# Reading an antibody interface on a cupin domain, swap by swap

A tryptophan sits on a strand of our target, the (S)-ureidoglycine aminohydrolase cupin domain-containing protein. With a tyrosine and a valine, it forms a greasy patch amid charged side chains, and our binder, an antibody Fv, is modelled against it. Nothing here is measured: structures and binding outcomes alike are predictions.

Target: MVKATVMSDATTADPGKHILKSTSTTPGQTEVSQGLWGGNGLRTGIWEVTPGTFTSTRDGYNEICQILSGTATITESNGNSFDIGPGSLFVTPAGWEGTWTIHTTLRKMWVVQDISGAVD

Starting Fv: VH: QVQLVQSGAEVKKPGASVKVSCKASGYIFKYSYMNWMRQAPGQGLEWMGWISYKDLKPTYADKFQGRVTFTLDTSISTAYMELSRLRSDDTAVYYCARAPQYRDFGYVLINIWGQGTLVTVSS VL: DVVMTQSPLSLPVTLGQPASISCRSSQSLLSGLGNNLLHWYLQKPGQSPQLLIYLASFRQSGVPDRFSGSGSGTDFTLKISRVEAEDVGVYYCMQSLQLPFTFGQGTKLEIK

In silico complex, binder last:
């Protein structure tokens, strides 16, 4: 029987132990990622990051996420900029590049769909 | 979808050089790496190194340092591996393989392989 | 270098029966972000390797659900719940935690 996978409260779940964020330009910024489920080029989980700035890319995959807590400013490679916070639905398609500036510790749920790495 | 098509089989004498091409069809994202592996007849796989699409900087496994050169011509989506001073134990199938970088997750994944190029080194 | 050790190296299996392949690494493959950087490839006769399982447990797109991966740290397992004729070939584990990337010796799966 195929079974559902549930995380009853993604906003408050223990995300695990933070580590230093290697892509950060802010000394001391930390992050943690916890995968929940995956298969057939699709993965999902939660992620948390402390205040600071880092660059982010989508090399061969799309990401759909919703911000669960915290706030950030997104600056895109063309200089376009906007804010995200709790409730924001944020989609970054493959090929996207941007800079995240985290203002308060931020948590998101994320869904990643591989597109350029597929065998099809 | 991405496919990697390699140049045809080669027969070489000891001391010669060989240059294998690997043409990518489809889009290659700029944070990807092109890897090179080889497999001697009846044997396992050995990683030779990679070249970055972002900065064109190669990295070679120590065993091949000084004998192998990786290059990338982005205008024609083609990677090259040149191995010099060939010996009979360089007889192998040589593979290129693409690895996108999942920067936000801290890993790379070799996910697409070329069909392989047999290089035979014999006197 | 990280040494990858597979067992068994030869695996004859009756069609329709389960198969299991072990891979052990000389050091933990668990990254700081909680991913096991261990991947499984199948090289079918006369073909190049193809990705089956990545990050220890995730099936690549198009891979049948009879394939599953498990394990963490240094000990990993690939399972085939019911072996089919198309599963014949050599299975390799590979670590991508650090350069040089290294493969196991390979496990040749055959129908007996």
């Amino acid at each position: 029987m195929v079974k559902a996978t549930v995380m009853s409260d993604a906003t408050t779940a223990d995300p695990g132990k933070h580590i230093l964020k290697s892509t950060s330009t802010t000394p001391g910024q930390t992050e943690v990622s916890q995968g929940l489920w995956g298969g057939n080029g699709l993965r999902t989980g939660i992620w948390e990051v402390t205040p600071g700035t880092f660059t982010s890319t989508r090399d061969g995959y799309n990401e759909i996420c919703q911000i669960l807590s915290g706030t950030a400013t997104i600056t895109e490679s063309n200089g376009n900029s906007f804010d995200i916070g709790p409730g924001s639905l944020f989609v970054t398609p493959a090929g996207w590049e941007g800079t995240w500036t985290i203002h308060t510790t931020l948590r998101k749920m994320w869904v990643v769909q591989d597109i350029s790495g597929a065998v099809d | 979808q991405v496919q990697l098509v390699q140049s045809g089989a080669e027969v070489k004498k000891p001391g010669a050089s060989v240059k294998v091409s690997c043409k990518a069809s489809g889009y290659i994202f700029k944070y990807s790496y092109m890897n090179w592996m080889r497999q001697a007849p009846g044997q396992g796989l050995e990683w030779m190194g990679w070249i970055s699409y972002k900065d064109l900087k190669p990295t070679y496994a120590d065993k091949f340092q000084g004998r192998v050169t990786f290059t990338l011509d982005t205008s024609i989506s083609t990677a090259y591996m040149e191995l010099s001073r060939l010996r009979s134990d360089d007889t192998a199938v040589y593979y290129c393989a693409r690895a996108p970088q999942y920067r936000d997750f801290g890993y790379v994944l070799i996910n697409i392989w070329g069909q392989g190029t047999l290089v035979t080194v014999s006197s | 270098d990280v040494v990858m050790t597979q067992s068994p190296l030869s695996l004859p299996v009756t069609l329709g029966q389960p198969a299991s392949i072990s891979c052990r690494s000389s050091q933990s493959l668990l990254s700081g972000l909680g991913n096991n950087l261990l991947h499984w490839y199948l090289q079918k006769p006369g073909q190049s390797p193809q990705l089956l399982i990545y990050l220890a447990s995730f099936r690549q797109s198009g891979v049948p659900d009879r394939f599953s991966g498990s394990g963490s740290g240094t000990d990993f397992t690939l399972k085939i719940s019911r072996v089919e004729a198309e599963d014949v070939g050599v299975y390799y584990c590979m670590q991508s935690l650090q350069l040089p990337f290294t493969f196991g010796q390979g496990t040749k799966l055959e129908i007996k």

Antibody residues are marked VH or VL and numbered sequentially along each chain. Each mutant is compared with the baseline, the best design so far.

## 1. VL G32→W

Stronger or weaker: which describes binding after VL G32→W?

Prediction: Much weaker.

This CDR-L1 glycine only grazes target I19. With tryptophan, the complex cannot be modelled reliably. The large ring may lack room, or the loop may need glycine's flexibility.

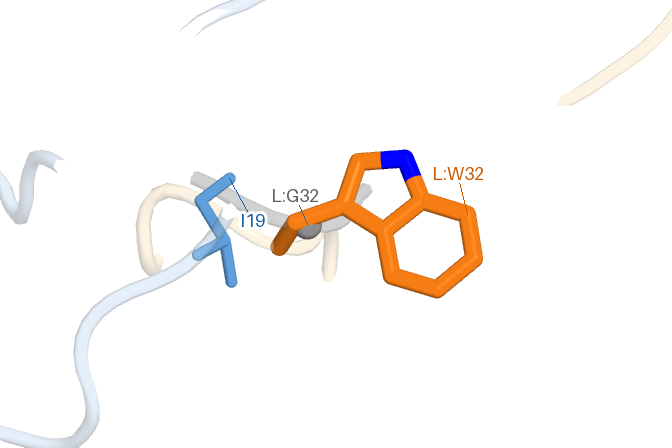
VL G32→W near target I19, with the old residue gray, the new one orange and the target blue. Here and below, any dashes link polar atoms that lie close in one sampled model; the text follows the consensus of the predictions, so the two can differ.

## 2. VH F105→R

Is VH F105→R predicted to strengthen or weaken binding?

Prediction: Weaken it.

In CDR-H3, the phenylalanine rests on the greasy patch of target Y61, W110 and V112. The arginine mutant has no dependable placement. A flexible, charged chain is presumably a poor substitute for a flat ring here.

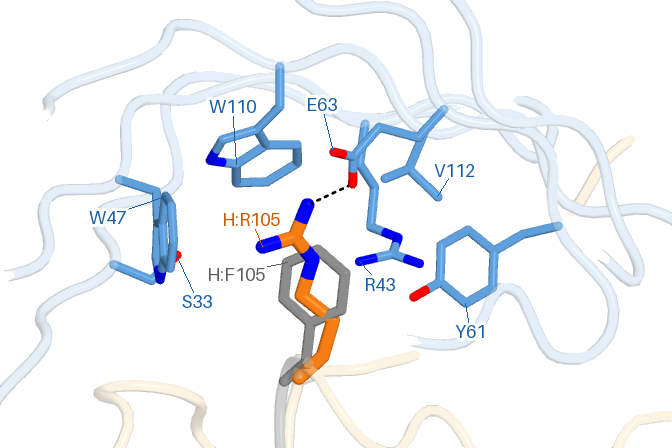
VH F105→R among target residues including Y61, W110 and V112.

## 3. VH R98→H

What would you expect VH R98→H to do to binding, if anything?

Prediction: Probably weaken it.

This CDR-H3 arginine hydrogen-bonds to the backbone of target S116. Histidine may be too short to reach, though the mutant's structure is too uncertain to confirm that.

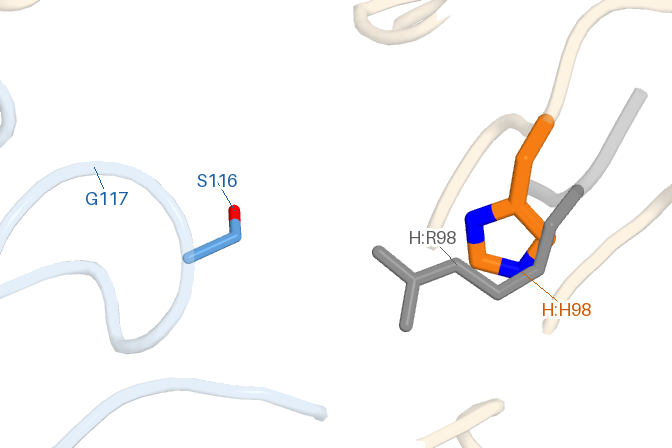
VH R98→H beside target S116 and G117.

## 4. VL L55→Q

Pick the word for binding with VL L55→Q: stronger or weaker?

Prediction: Weaker.

The CDR-L2 leucine merely brushes target R43, and the more polar glutamine yields no trustworthy model of the complex. So faint a contact does not explain the outcome.

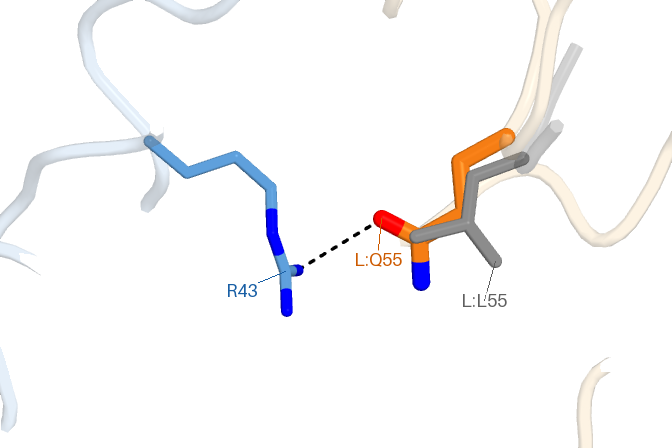
VL L55→Q beside target R43.

## 5. VL Y54→N

Should VL Y54→N strengthen or weaken binding?

Prediction: It should weaken it.

Although it belongs to the framework, this tyrosine lies against target R43. The mutant's contacts are unclear, but a small amide probably cannot replace the broad surface that a ring offers an arginine. The starting design remains the baseline.

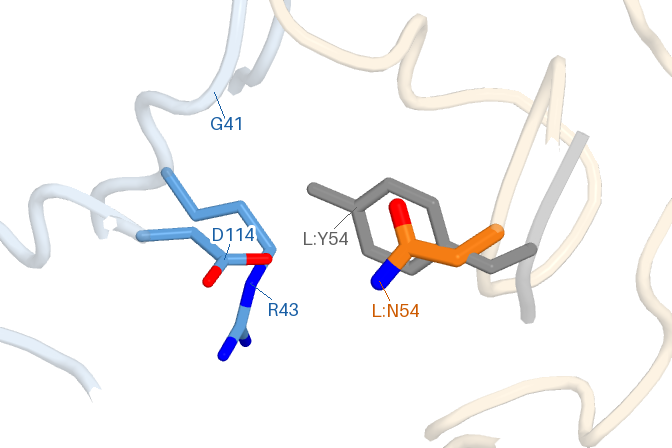
VL Y54→N with target G41, R43 and D114.

## 6. VL F58→Y

What, if anything, might VL F58→Y do to binding?

Prediction: Probably strengthen it.

Either ring at this CDR-L2 position packs against target G38 and R43, and the added hydroxyl shows no hydrogen bond to the target. Elsewhere, VL Y54 gains a hydrogen bond to target D114, and VH R103 meets target T23. The benefit may therefore come from a subtle reseating of the interface. The swap joins the baseline.

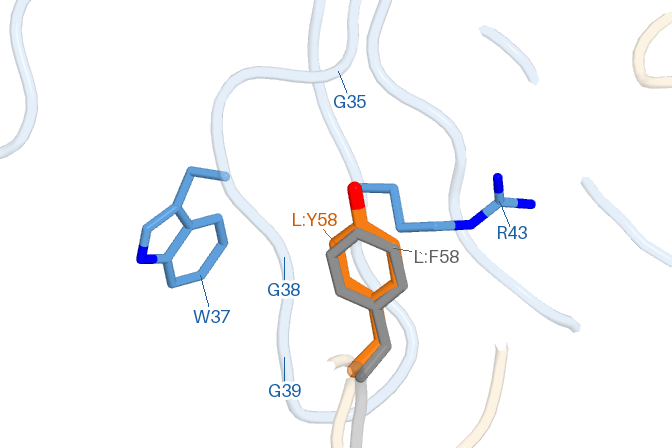
VL F58→Y near target W37, G38, G39 and R43.

## 7. VH D104→H

Stronger or weaker: where does VH D104→H leave binding?

Prediction: Much weaker.

This CDR-H3 aspartate forms a salt bridge with target R58, and both touches and hydrogen-bonds to target S56. With histidine, no convincing bound arrangement emerges. Bulkier and lacking the negative charge, it probably serves neither partner well.

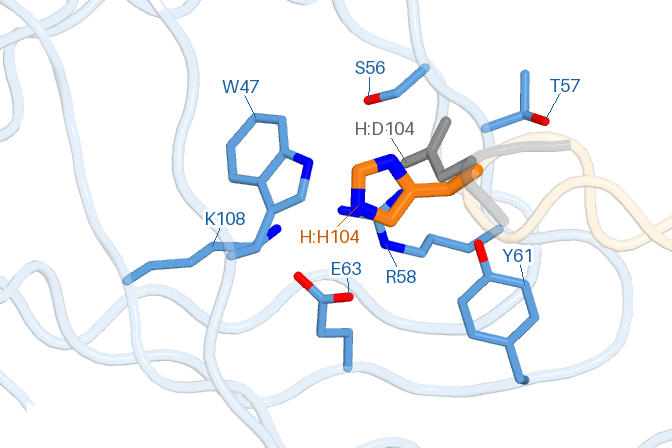
VH D104→H among target residues including S56, T57 and R58.

## 8. VH Q101→N

Is VH Q101→N expected to strengthen or weaken binding?

Prediction: Strengthen it.

The CDR-H3 glutamine hardly reaches target D59. Asparagine, one methylene shorter, nestles against that residue and hydrogen-bonds to it through its own backbone.

Other contacts appear too: VH P100 packs against target D59, VH N111 hydrogen-bonds to target S116, and VL L55 settles on target R43. VL Y54 loses its bond to target D114. The shorter side chain plausibly lets the loop sit closer, and the swap is carried forward.

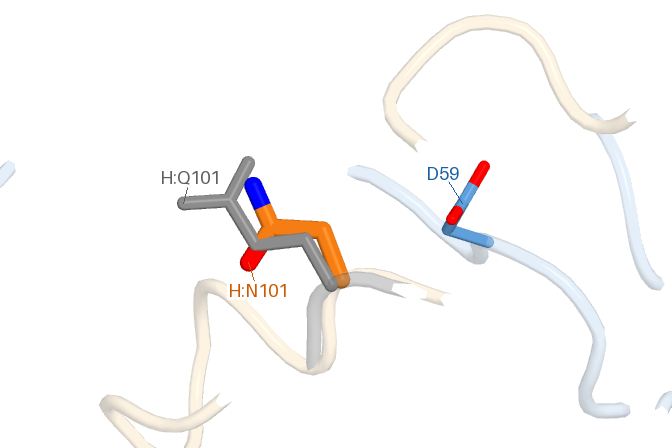
VH Q101→N beside target D59.

## 9. VH R103→Q

How would you expect VH R103→Q to affect binding, if at all?

Prediction: Probably no real change.

Glutamine preserves this CDR-H3 arginine's packing against target T23 but drops its hydrogen bond to target T55. VH Y31 loses a backbone bond to target D59, and VH F29 and VH P100 come away from target S116. VL Y54 regains its bond to target D114, which may partly compensate. The baseline keeps arginine.

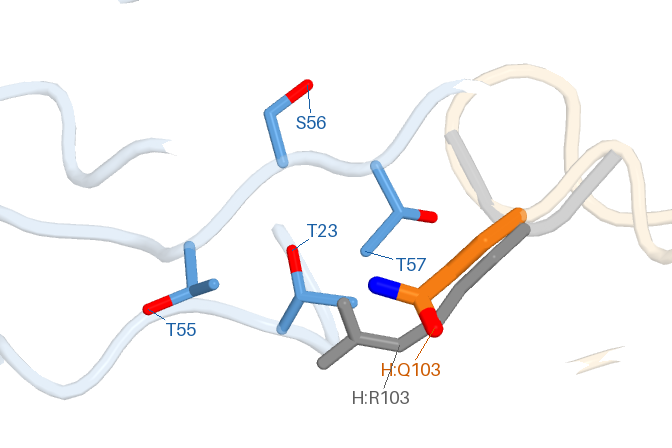
VH R103→Q with target T23, T55, S56 and T57.

## 10. VH F105→L

Which word fits binding after VH F105→L, stronger or weaker?

Prediction: Weaker.

Leucine still touches target Y61 and V112 but no longer reaches target W110. VH K30 and VH Y31 also lose contacts with target E97. New hydrogen bonds, from VH Y102 to target S116 and from VH D104 to the backbone of target T57, apparently fall short of repaying this. Being hydrophobic seems insufficient here.

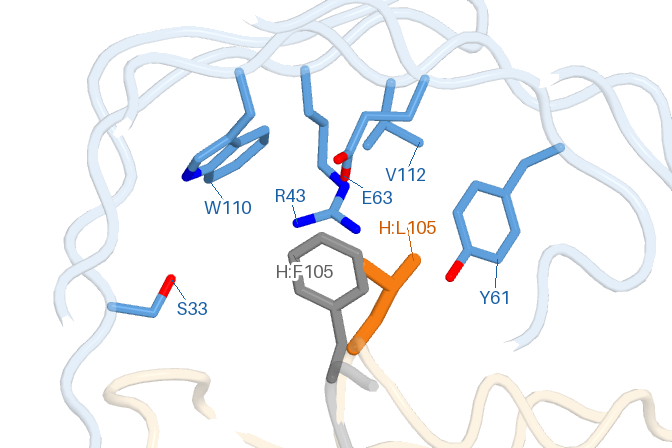
VH F105→L among target residues including Y61, W110 and V112.

## 11. VH F105→H

Is VH F105→H predicted to strengthen or weaken binding?

Prediction: Strengthen it.

Histidine retains the packing against target Y61, W110 and V112 and adds a hydrogen bond to target E63. VL L33 also picks up target S33. Set beside arginine and leucine, this suggests that the patch prefers a flat aromatic ring, especially one able to bond with the neighboring glutamate. Histidine enters the baseline.

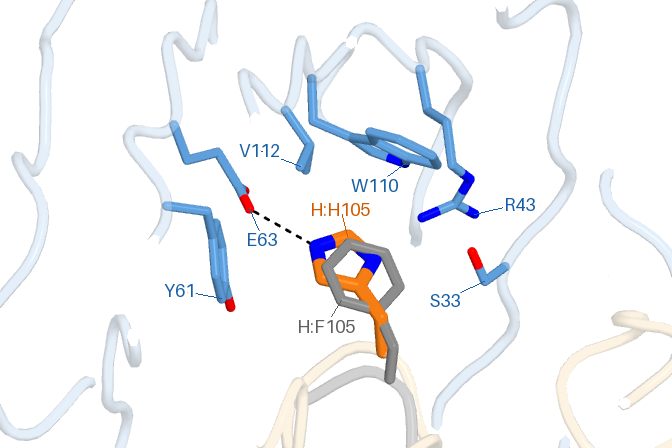
VH F105→H with target Y61, E63, W110 and V112.

## 12. VH N101→I

What do you expect VH N101→I to do to binding?

Prediction: Probably weaken it greatly.

The backbone bond from this position to target D59 survives. VH Y31 loses its own backbone bond to that aspartate, while VH Y102 gains packing against target V112. These shifts hardly explain so large a drop. A branched, oily side chain may sit badly beside a carboxylate.

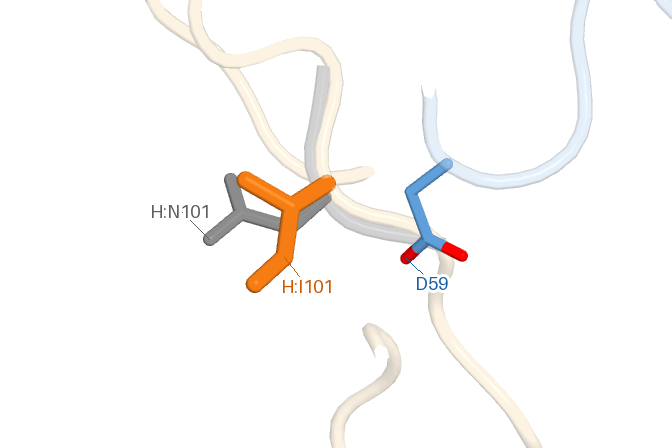
VH N101→I beside target D59.

## 13. VH Y102→N

Stronger or weaker: what is your call on binding with VH Y102→N?

Prediction: Weaker.

The CDR-H3 tyrosine leans on target Y61 and hydrogen-bonds to target D114. Asparagine keeps the packing and hydrogen-bonds to target Y61 instead, while VL Y54 picks up target D114. Tyrosine's advantage is probably its larger surface and its reach to both partners.

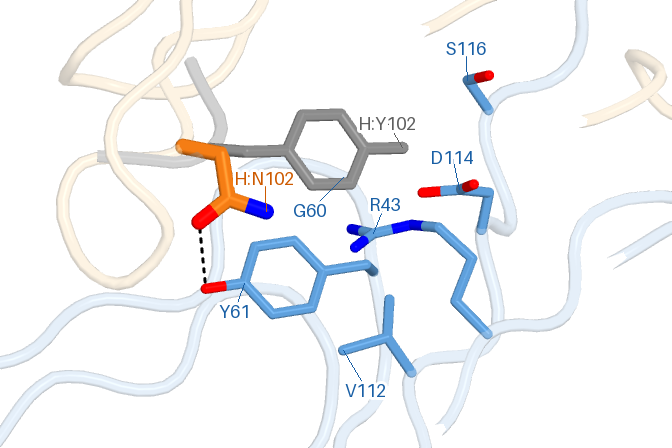
VH Y102→N among target residues including Y61, V112 and D114.

## 14. VH N101→R

Should VH N101→R strengthen or weaken binding?

Prediction: It should weaken it sharply.

Despite their opposite charges, arginine only skims target D59, and the backbone bond is gone. Hydrogen bonds from VH S32 to target D59 and from VH Y31 to target E97 also vanish. The long side chain may disturb the neighboring CDR-H1.

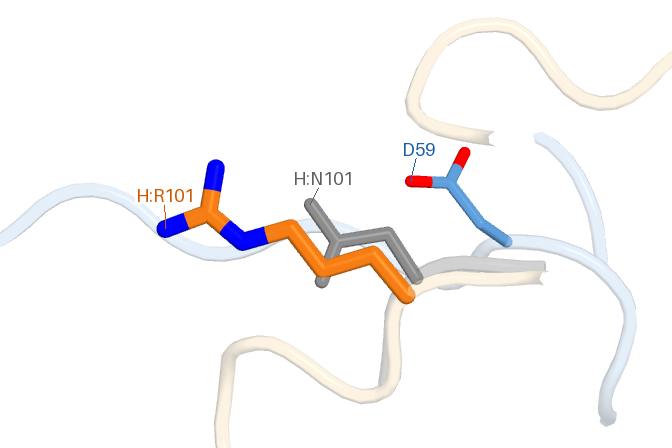
VH N101→R beside target D59.

## What this target wants from a binder

The best design combines VL F58→Y, VH Q101→N and VH F105→H. Its interface is confidently modelled, and its predicted binding is far better than the starting Fv's.

Final Fv: VH: QVQLVQSGAEVKKPGASVKVSCKASGYIFKYSYMNWMRQAPGQGLEWMGWISYKDLKPTYADKFQGRVTFTLDTSISTAYMELSRLRSDDTAVYYCARAPNYRDHGYVLINIWGQGTLVTVSS VL: DVVMTQSPLSLPVTLGQPASISCRSSQSLLSGLGNNLLHWYLQKPGQSPQLLIYLASYRQSGVPDRFSGSGSGTDFTLKISRVEAEDVGVYYCMQSLQLPFTFGQGTKLEIK

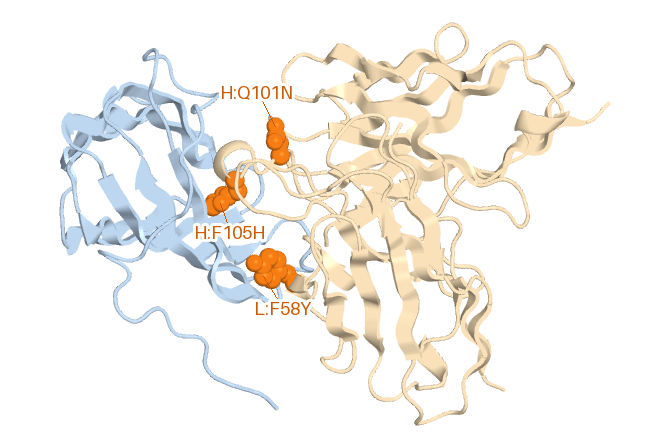
The final complex, with the target pale blue, the binder pale orange and the side chains that differ from the start as orange spheres.

The predictions favor an interface centered on CDR-H3: histidine at VH 105 for the greasy patch and target E63, aspartate at VH 104 for target R58, tyrosine at VH 102 spanning target Y61 and D114, and arginine at VH 98 reaching target S116. At VH 101 they favor compact, polar asparagine, which shares target D59 with CDR-H1. VH 103 accepts either arginine or glutamine. Around target R43, the preferred set is tyrosine at VL 54 and VL 58, with leucine at VL 55.

They argue against tryptophan at VL 32, long or branched side chains at VH 101, removing the charge at VH 104, and giving up the rings at VH 102, VH 105 or VL 54.